Designing a minibinder for a Sulfurimonas nucleotidyltransferase family protein

The target is a nucleotidyltransferase family protein from Sulfurimonas sp., or possibly one domain of it.

Target sequence: MKNRKYGSTKNLSLAELKNKIDSLSYIKTAFLFGSRASGETHAKSDYDFAFEMEKLPEEHWGMQAKAWMDVCDVLGVKEYDVDIIDLSSADSYLKRAIAQNYILLKGDKSDISQLLG

The starting binder is a helical protein of 75 residues: SVSLDTVREPMLEMMDMFEQDELVDEDDDVIADRAVDRFKRKAKEQGETPTDEEIEEFRALAKRFIKRLKKRRQQ

Computed backbone of the complex, before any changes:
Amino acid sequence: MKNRKYGSTKNLSLAELKNKIDSLSYIKTAFLFGSRASGETHAKSDYDFAFEMEKLPEEHWGMQAKAWMDVCDVLGVKEYDVDIIDLSSADSYLKRAIAQNYILLKGDKSDISQLLG
Amino acid sequence: SVSLDTVREPMLEMMDMFEQDELVDEDDDVIADRAVDRFKRKAKEQGETPTDEEIEEFRALAKRFIKRLKKRRQQ
Repeated sequence: MKNRKYGSTKNLSLAELKNKIDSLSYIKTAFLFGSRASGETHAKSDYDFAFEMEKLPEEHWGMQAKAWMDVCDVLGVKEYDVDIIDLSSADSYLKRAIAQNYILLKGDKSDISQLLG
Repeated sequence: SVSLDTVREPMLEMMDMFEQDELVDEDDDVIADRAVDRFKRKAKEQGETPTDEEIEEFRALAKRFIKRLKKRRQQ
């Protein structure tokens, strides 16, 4: 396997993540989950985000792809190192998994139980 | 009806080709057409049948992504 050289950085602080995600106004609520939320930072750790986004008509995966590209641009990380979950379409199994261990990056703490159910 | 993996795989393959200095001199519309063909193949593998509207949505997305990849190479 060849290493890609595309100007990525993998180790952003929590403050940097919050600041950069906040710049994307269409993201209303953002959770970080997975290994980076649990503190298990290994060489292979992805950024796993779950978003509540401003609703747009019927282009559900289009918004997820937009957020994927925009997040990579603002964070300076490679697209294959980032996964985006759209909370409006996530099933209850996935929401429960996120709820077990997450960090709130953006949004109101009072909305968490409704979003992650 | 189209899964996100069906969208992402053609896009990541395109990114890999750009990193290998492939496609960099091709016209955006030609690259997008190739990405659409790969999207259709992946959809078929997943048992999915994209509508014409979904295909055109993917084409537009691919063109935006191509412009971003070309812009990154110029920096």

The target site combines a helical face, bearing Trp61, Trp68, Met69 and Asp73, with a nearby stretch running from Lys78 through Glu79 and Tyr80 into a strand. The binder meets it with helices 1 and 3. All structures and binding outcomes here come from computation, and none has been measured. Each variant is compared with the parent sequence, meaning the best design up to that point.

1. F65H changes binder Phe65, which rests against target Met69 and Glu79. The model expects binding to fall sharply, and the parent sequence stays. No reliable bound arrangement emerges, so we can only infer that a rigid, polar imidazole is a poor partner for the methionine.

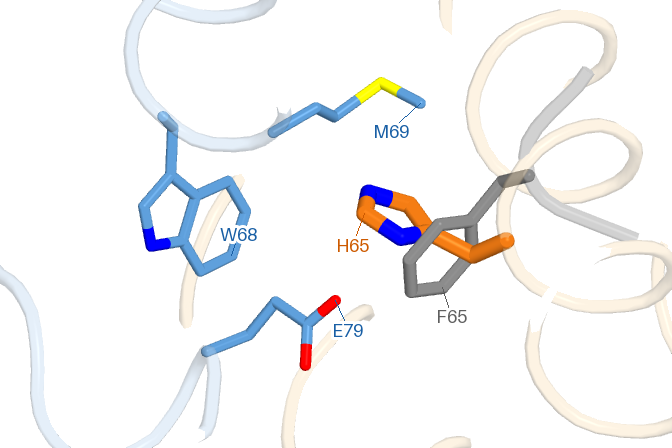
F65H beside target Trp68, Met69 and Glu79, with the old side chain gray, the new one orange and target residues blue. Throughout, dashed lines are the polar contacts of just the one model drawn; the text goes by what most predictions agree on, which may be fewer bonds.

2. E19M replaces binder Glu19, which lies against target Tyr6. It renders the binder less sticky in the prediction and is dropped. Methionine only grazes Tyr6, and binder Leu61 and Arg68 each lose a contact. A polar group may suit this edge better.

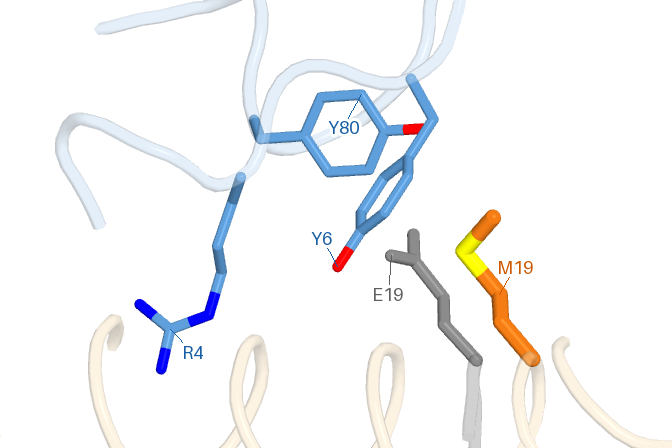
E19M with target Arg4, Tyr6 and Tyr80.

3. D16A and E54M alter binder Asp16, which has no lasting contact, and Glu54, which brushes target Trp61. The complex is likely about as tight as before, so the parent sequence stands. The Ala16 backbone hydrogen-bonds to target Tyr80, and Met54 settles on Trp61 while binder Leu61 leaves it. Gains and losses may cancel.

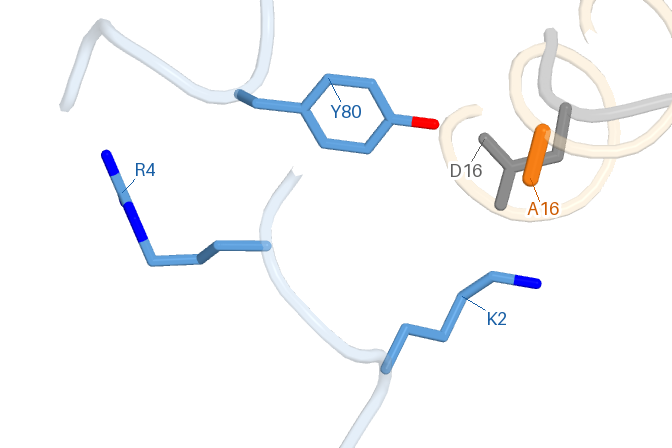
D16A with target Lys2, Arg4 and Tyr80.

4. L4F, Q20R and A60E come together. Binder Leu4 touches target Gln64, while Gln20 and Ala60 have no persistent partners. Carrying these changes, the binder forms a much stronger predicted interaction, and all three enter the parent sequence. Phe4 spans target Gln64, Ala65 and Trp68, and binder Arg8 trades a salt bridge with target Asp83 for a hydrogen bond to the Glu79 backbone. Since Arg20 and Glu60 stay off the interface, the broad nonpolar ring is a plausible cause, though it is not tested alone.

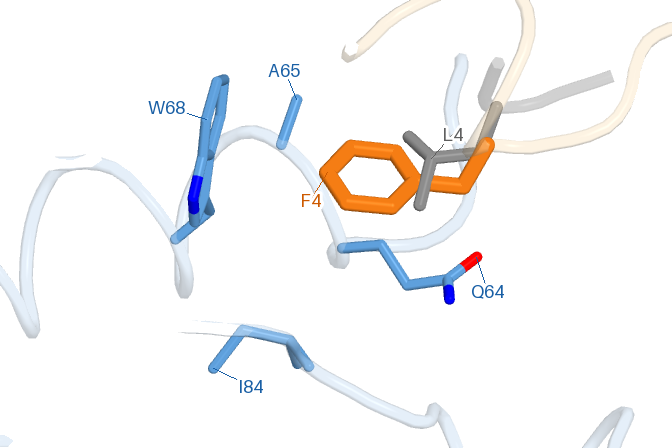
L4F with target Gln64, Ala65, Trp68 and Ile84.

5. F4Q, E9W and E19Y change that ring, the noncontacting binder Glu9, and binder Glu19, which now pairs with target Lys78 and hydrogen-bonds to Tyr80. The modelled interaction is severely undermined, and none is kept. The model cannot place this binder with confidence. Losing both aromatic packing and a charge pair could explain that, but their shares are unknown.

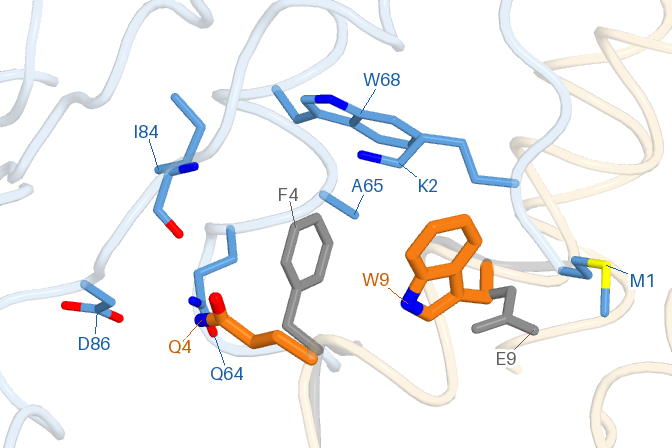
F4Q and E9W laid onto the earlier design's pose, with target residues including Gln64, Ala65 and Trp68.

6. R8Q accompanies F39W. Binder Arg8 lies on target Trp68 and hydrogen-bonds to the backbone of Glu79, Tyr80 and Val82; binder Phe39 makes no regular contact. Binding is expected to decrease, and the variant is set aside. Gln8 keeps the packing but none of those bonds, probably lacking arginine's reach and multiple donors. Trp39 finds no partner, yet may also contribute to the loss.

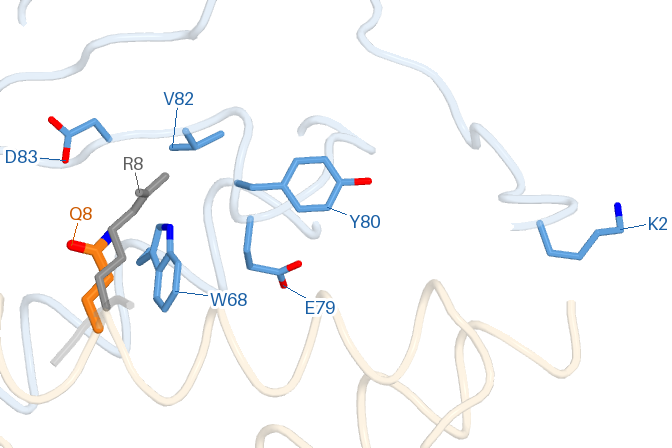
R8Q with target Trp68, Glu79, Tyr80, Val82 and Asp83.

7. V7T, R64A and R68V affect three binder contacts: Val7 on target Trp61, Arg64 paired with Glu59, and Arg68 lying on Met69 while bridging Asp73 and Glu79. The model expects a steep fall in binding, so the parent sequence remains. It gives no trustworthy docked structure. Removing two positive charges facing an acidic surface is a likely cause, perhaps compounded by a hydroxyl beside the tryptophan.

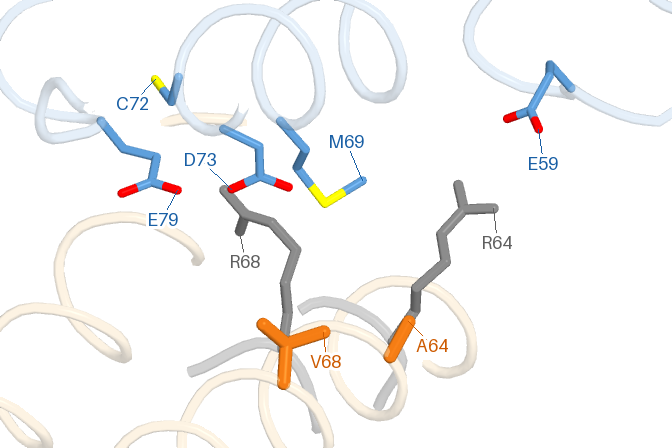
R68V and R64A laid onto the earlier design's pose, with target Glu59, Met69, Asp73 and Glu79.

8. V2I, M15I and R68V are combined. Binder Val2 skims target Trp61, Met15 touches Lys78, Glu79 and Tyr80, and Arg68 holds Met69 and its two acidic partners. The binder is predicted to be far less sticky, and the changes are discarded. Ile2 gains packing on Trp61 and Ile15 retains Glu79 and Tyr80, but Val68 loses hold of the target. The missing salt bridges seem the likeliest cost.

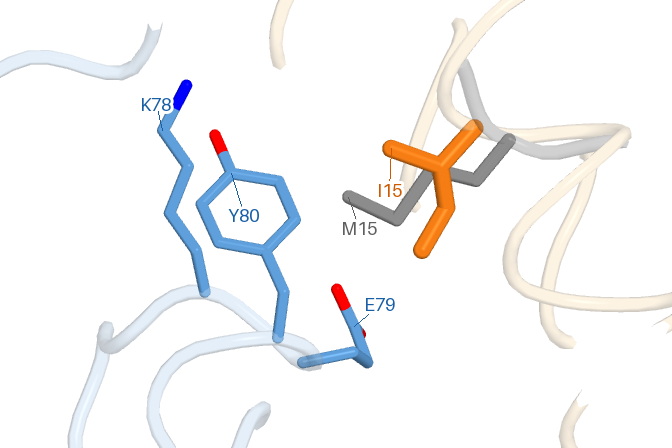
M15I with target Lys78, Glu79 and Tyr80.

9. R8Y alone replaces the binder arginine that links target Trp68 with the nearby backbone. The complex is likely looser, so arginine stays. Tyrosine still covers Trp68 and bonds to the Val82 backbone, but loses the bonds to Glu79 and Tyr80. One hydroxyl apparently cannot stand in for a guanidinium group.

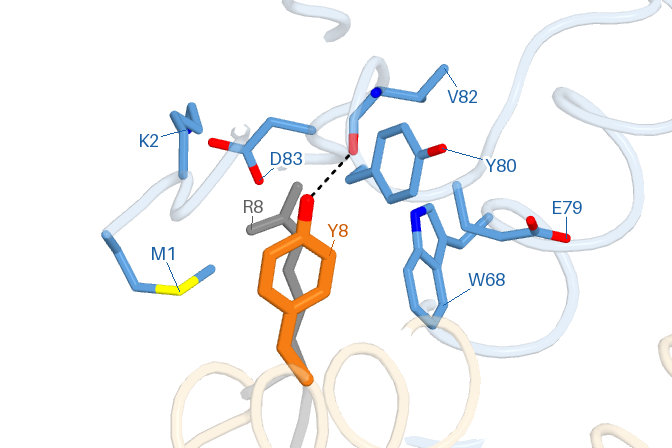
R8Y with target Trp68, Glu79, Tyr80, Val82 and Asp83.

10. E57T and F65M change binder Glu57, against target His60 and Trp61, and binder Phe65, now against Trp68, Met69 and Glu79. With both, the computed interaction is stronger, and this becomes the parent sequence. Thr57 keeps Trp61, and Met65 keeps Met69 and Glu79. Binder Glu54 gains a hydrogen bond to Trp61, and Arg64 reaches Met69, though it also nears the like-charged target Lys66. A smaller residue at 57 and a flexible one at 65 may let helix 3 seat better; their effects are not separated.

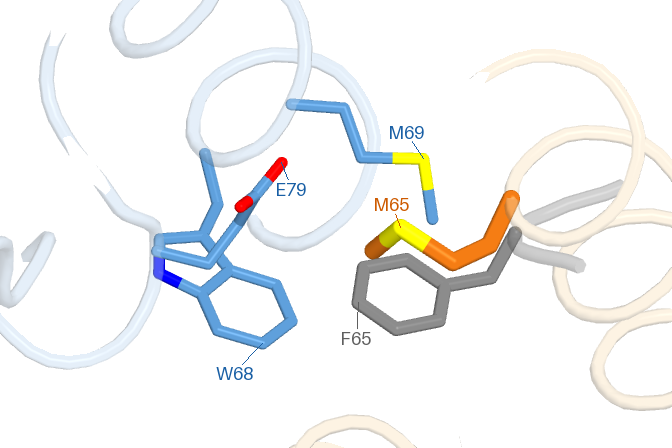
F65M with target Trp68, Met69 and Glu79.

11. M15V shortens binder Met15, which at this stage touches only target Glu79. The predicted interaction is reinforced, and valine is carried forward. Val15 contacts both Glu79 and Tyr80, binder Met65 reaches target Trp68, and binder Glu54 is no longer close to the like-charged Glu59. The compact side chain probably allows a snugger fit.

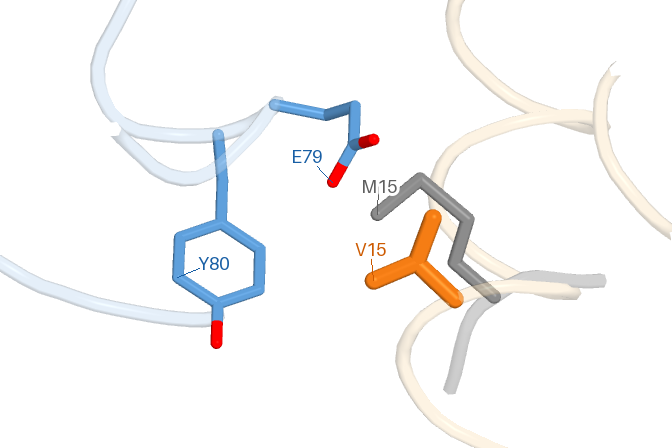
M15V with target Glu79 and Tyr80.

12. M11L and E54M replace binder Met11, on target Trp68, and Glu54, which both touches and hydrogen-bonds to Trp61. Binding is expected to decrease, and neither is retained. Both new residues keep their packing, but Met54 lacks the hydrogen bond. That bond was absent in variant 3, which could explain why E54M seemed tolerated there, although leucine's different shape may matter too.

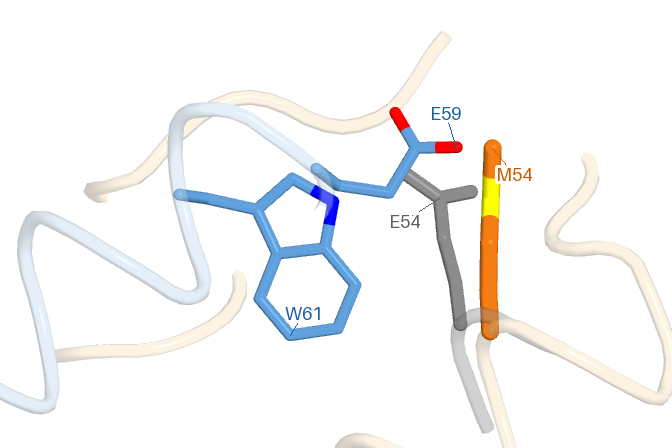
E54M with target Glu59 and Trp61.

13. F4A, E53D and L69K come next. Binder Phe4 covers target Trp61, Gln64, Ala65 and Trp68, whereas Glu53 and Leu69 just brush Glu58 and Glu79, respectively. The model expects binding to drop greatly, and the parent sequence is unchanged. Ala4 scarcely reaches Gln64, Asp53 has no partner, and binder Val15, Leu61 and Met65 each lose an aromatic neighbor. A new salt bridge from Lys69 to target Glu79 apparently cannot offset the lost packing.

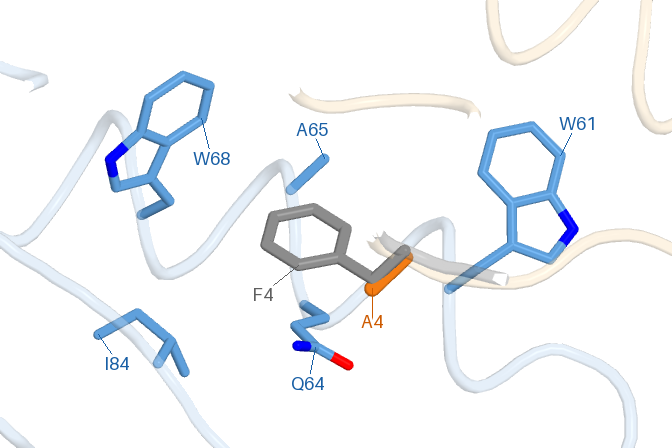
F4A with target Trp61, Gln64, Ala65, Trp68 and Ile84.

14. V15I, R64K and M65Q alter binder Val15, on target Glu79 and Tyr80; Arg64, on Met69 and paired with Asp70; and Met65, on Trp68, Met69 and Glu79. The binder is predicted to be about equally sticky, so the parent sequence is kept. Ile15 loses Tyr80, Lys64 keeps the salt bridge but not Met69, and Gln65 gives up Trp68 while hydrogen-bonding to Glu79. That bond may compensate, suggesting that position 65 can accept a flexible, neutral polar residue.

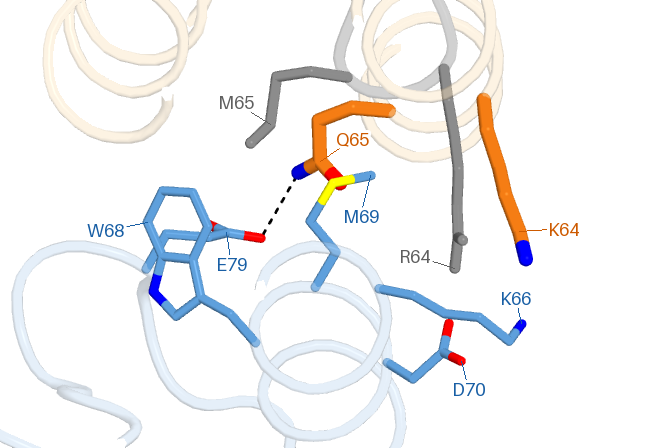
R64K and M65Q with target Lys66, Trp68, Met69, Asp70 and Glu79.

15. Q46L and M65R change binder Gln46, away from the interface, and Met65, amid target Trp68, Met69 and Glu79. The complex is likely looser, and both are dropped. Leu46 makes no contact. Arg65 bridges target Asp73 and Glu79 but leaves Trp68, while binder Val15, Leu61 and Arg64 lose packing. Added salt bridges may not repay a disturbed fit.

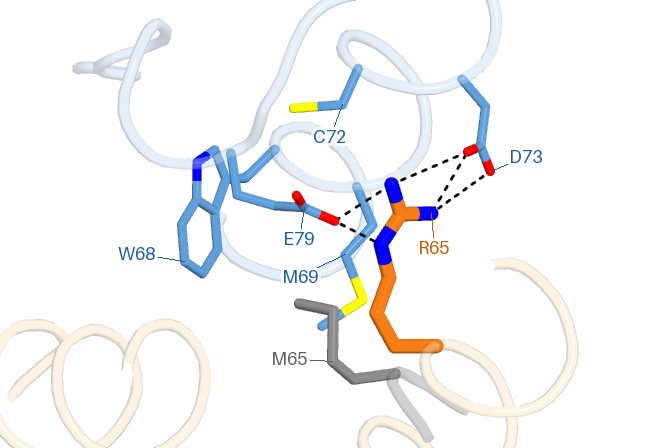
M65R with target Trp68, Met69, Asp73 and Glu79.

16. D16N, E19Y and R68A replace binder Asp16, which grazes target Tyr80; Glu19, bonded to Lys78 and Tyr80; and Arg68, on Met69 and bridging Asp73 and Glu79. The modelled interaction is weaker, so the parent sequence holds. Asn16 bonds to the target Arg4 backbone, Tyr19 offers only packing, and Ala68 loses contact. Binder Arg64 and Arg72 pick up Asp73, perhaps cushioning the loss of the original charge pairs.

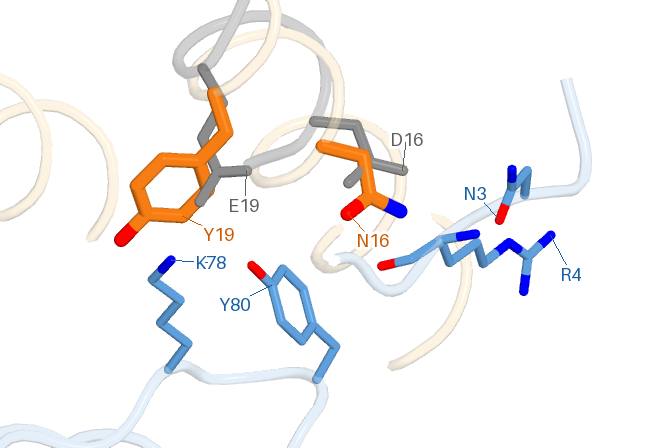
E19Y and D16N with target Asn3, Arg4, Lys78 and Tyr80.

17. F39W alone enlarges binder Phe39 on helix 2, now at the fringe of target Trp61. The predicted interaction is undermined, and phenylalanine stays. Trp39 does pack against Trp61, but binder Val15 loses target Tyr80. The contacts do not clearly explain the result; the extra bulk might shift the binder's helices.

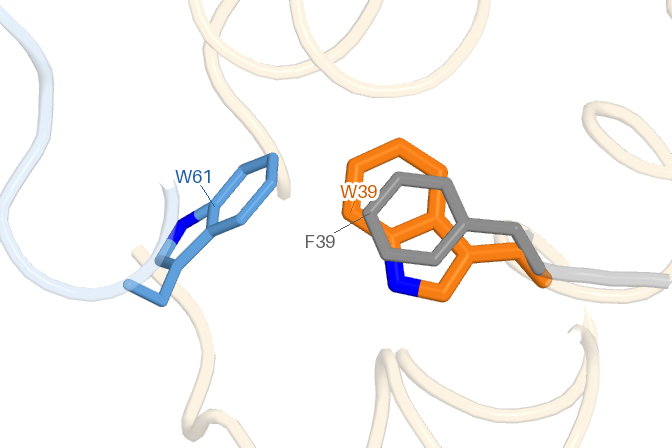
F39W with target Trp61.

18. R8F, R68H and R72H replace three binder arginines. Arg8 holds target Trp68 and the Val82 backbone, Arg68 holds Met69, Asp73 and Glu79, and Arg72 pairs with Glu79. Binding is expected to decrease greatly, and the variant is not adopted. Phe8 keeps only packing, His68 touches Asp73 and hydrogen-bonds to Glu79, and His72 merely skims Asp73. Short, mostly neutral histidines probably cannot replace the salt bridges, and binder Phe4 also loses target Trp68.

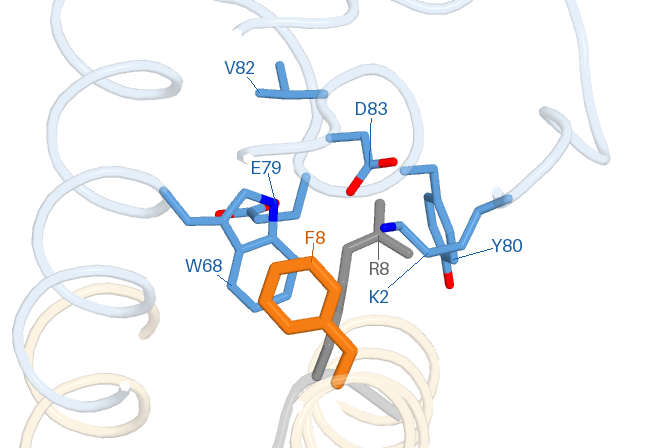
R8F with target Trp68, Glu79, Tyr80, Val82 and Asp83.

The best design overall is variant 11, carrying L4F, M15V, Q20R, E57T, A60E and F65M. It is predicted to bind far better than the starting design, with a confidently modelled interface.

Final sequence: SVSFDTVREPMLEMVDMFERDELVDEDDDVIADRAVDRFKRKAKEQGETPTDEEIETFRELAKRMIKRLKKRRQQ

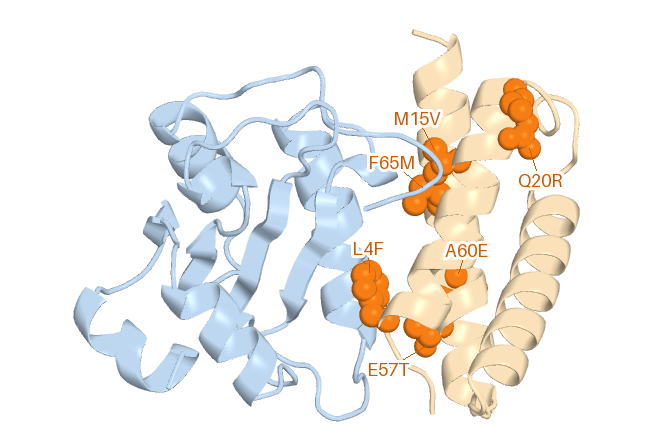
The final complex, with the target pale blue, the binder pale orange and side chains that differ from the start as orange spheres.

The predictions favor nonpolar coverage of target Trp61, Trp68 and Met69. A large aromatic at binder position 4 spans both tryptophans, supported by Val7, Met11, Leu12 and Leu61. Position 15 does best with a compact valine against target Glu79 and Tyr80. Position 65 suits flexible, uncharged methionine, introduced together with Thr57, and appears to tolerate glutamine.

Around this core, the predictions favor specific polar partners: binder Arg8 for target Trp68 and the adjacent backbone, Glu19 for Lys78 and Tyr80, and Glu54 for Trp61. Long, positive side chains at binder positions 64, 68 and 72 complement target Asp70, Asp73 and Glu79, although the evidence for these, and for Glu54, comes from combined changes. The predictions argue against shrinking Phe4, replacing Arg8 or Glu19, stripping the positive charges from helix 3, placing histidine or arginine at 65, and enlarging Phe39 to tryptophan.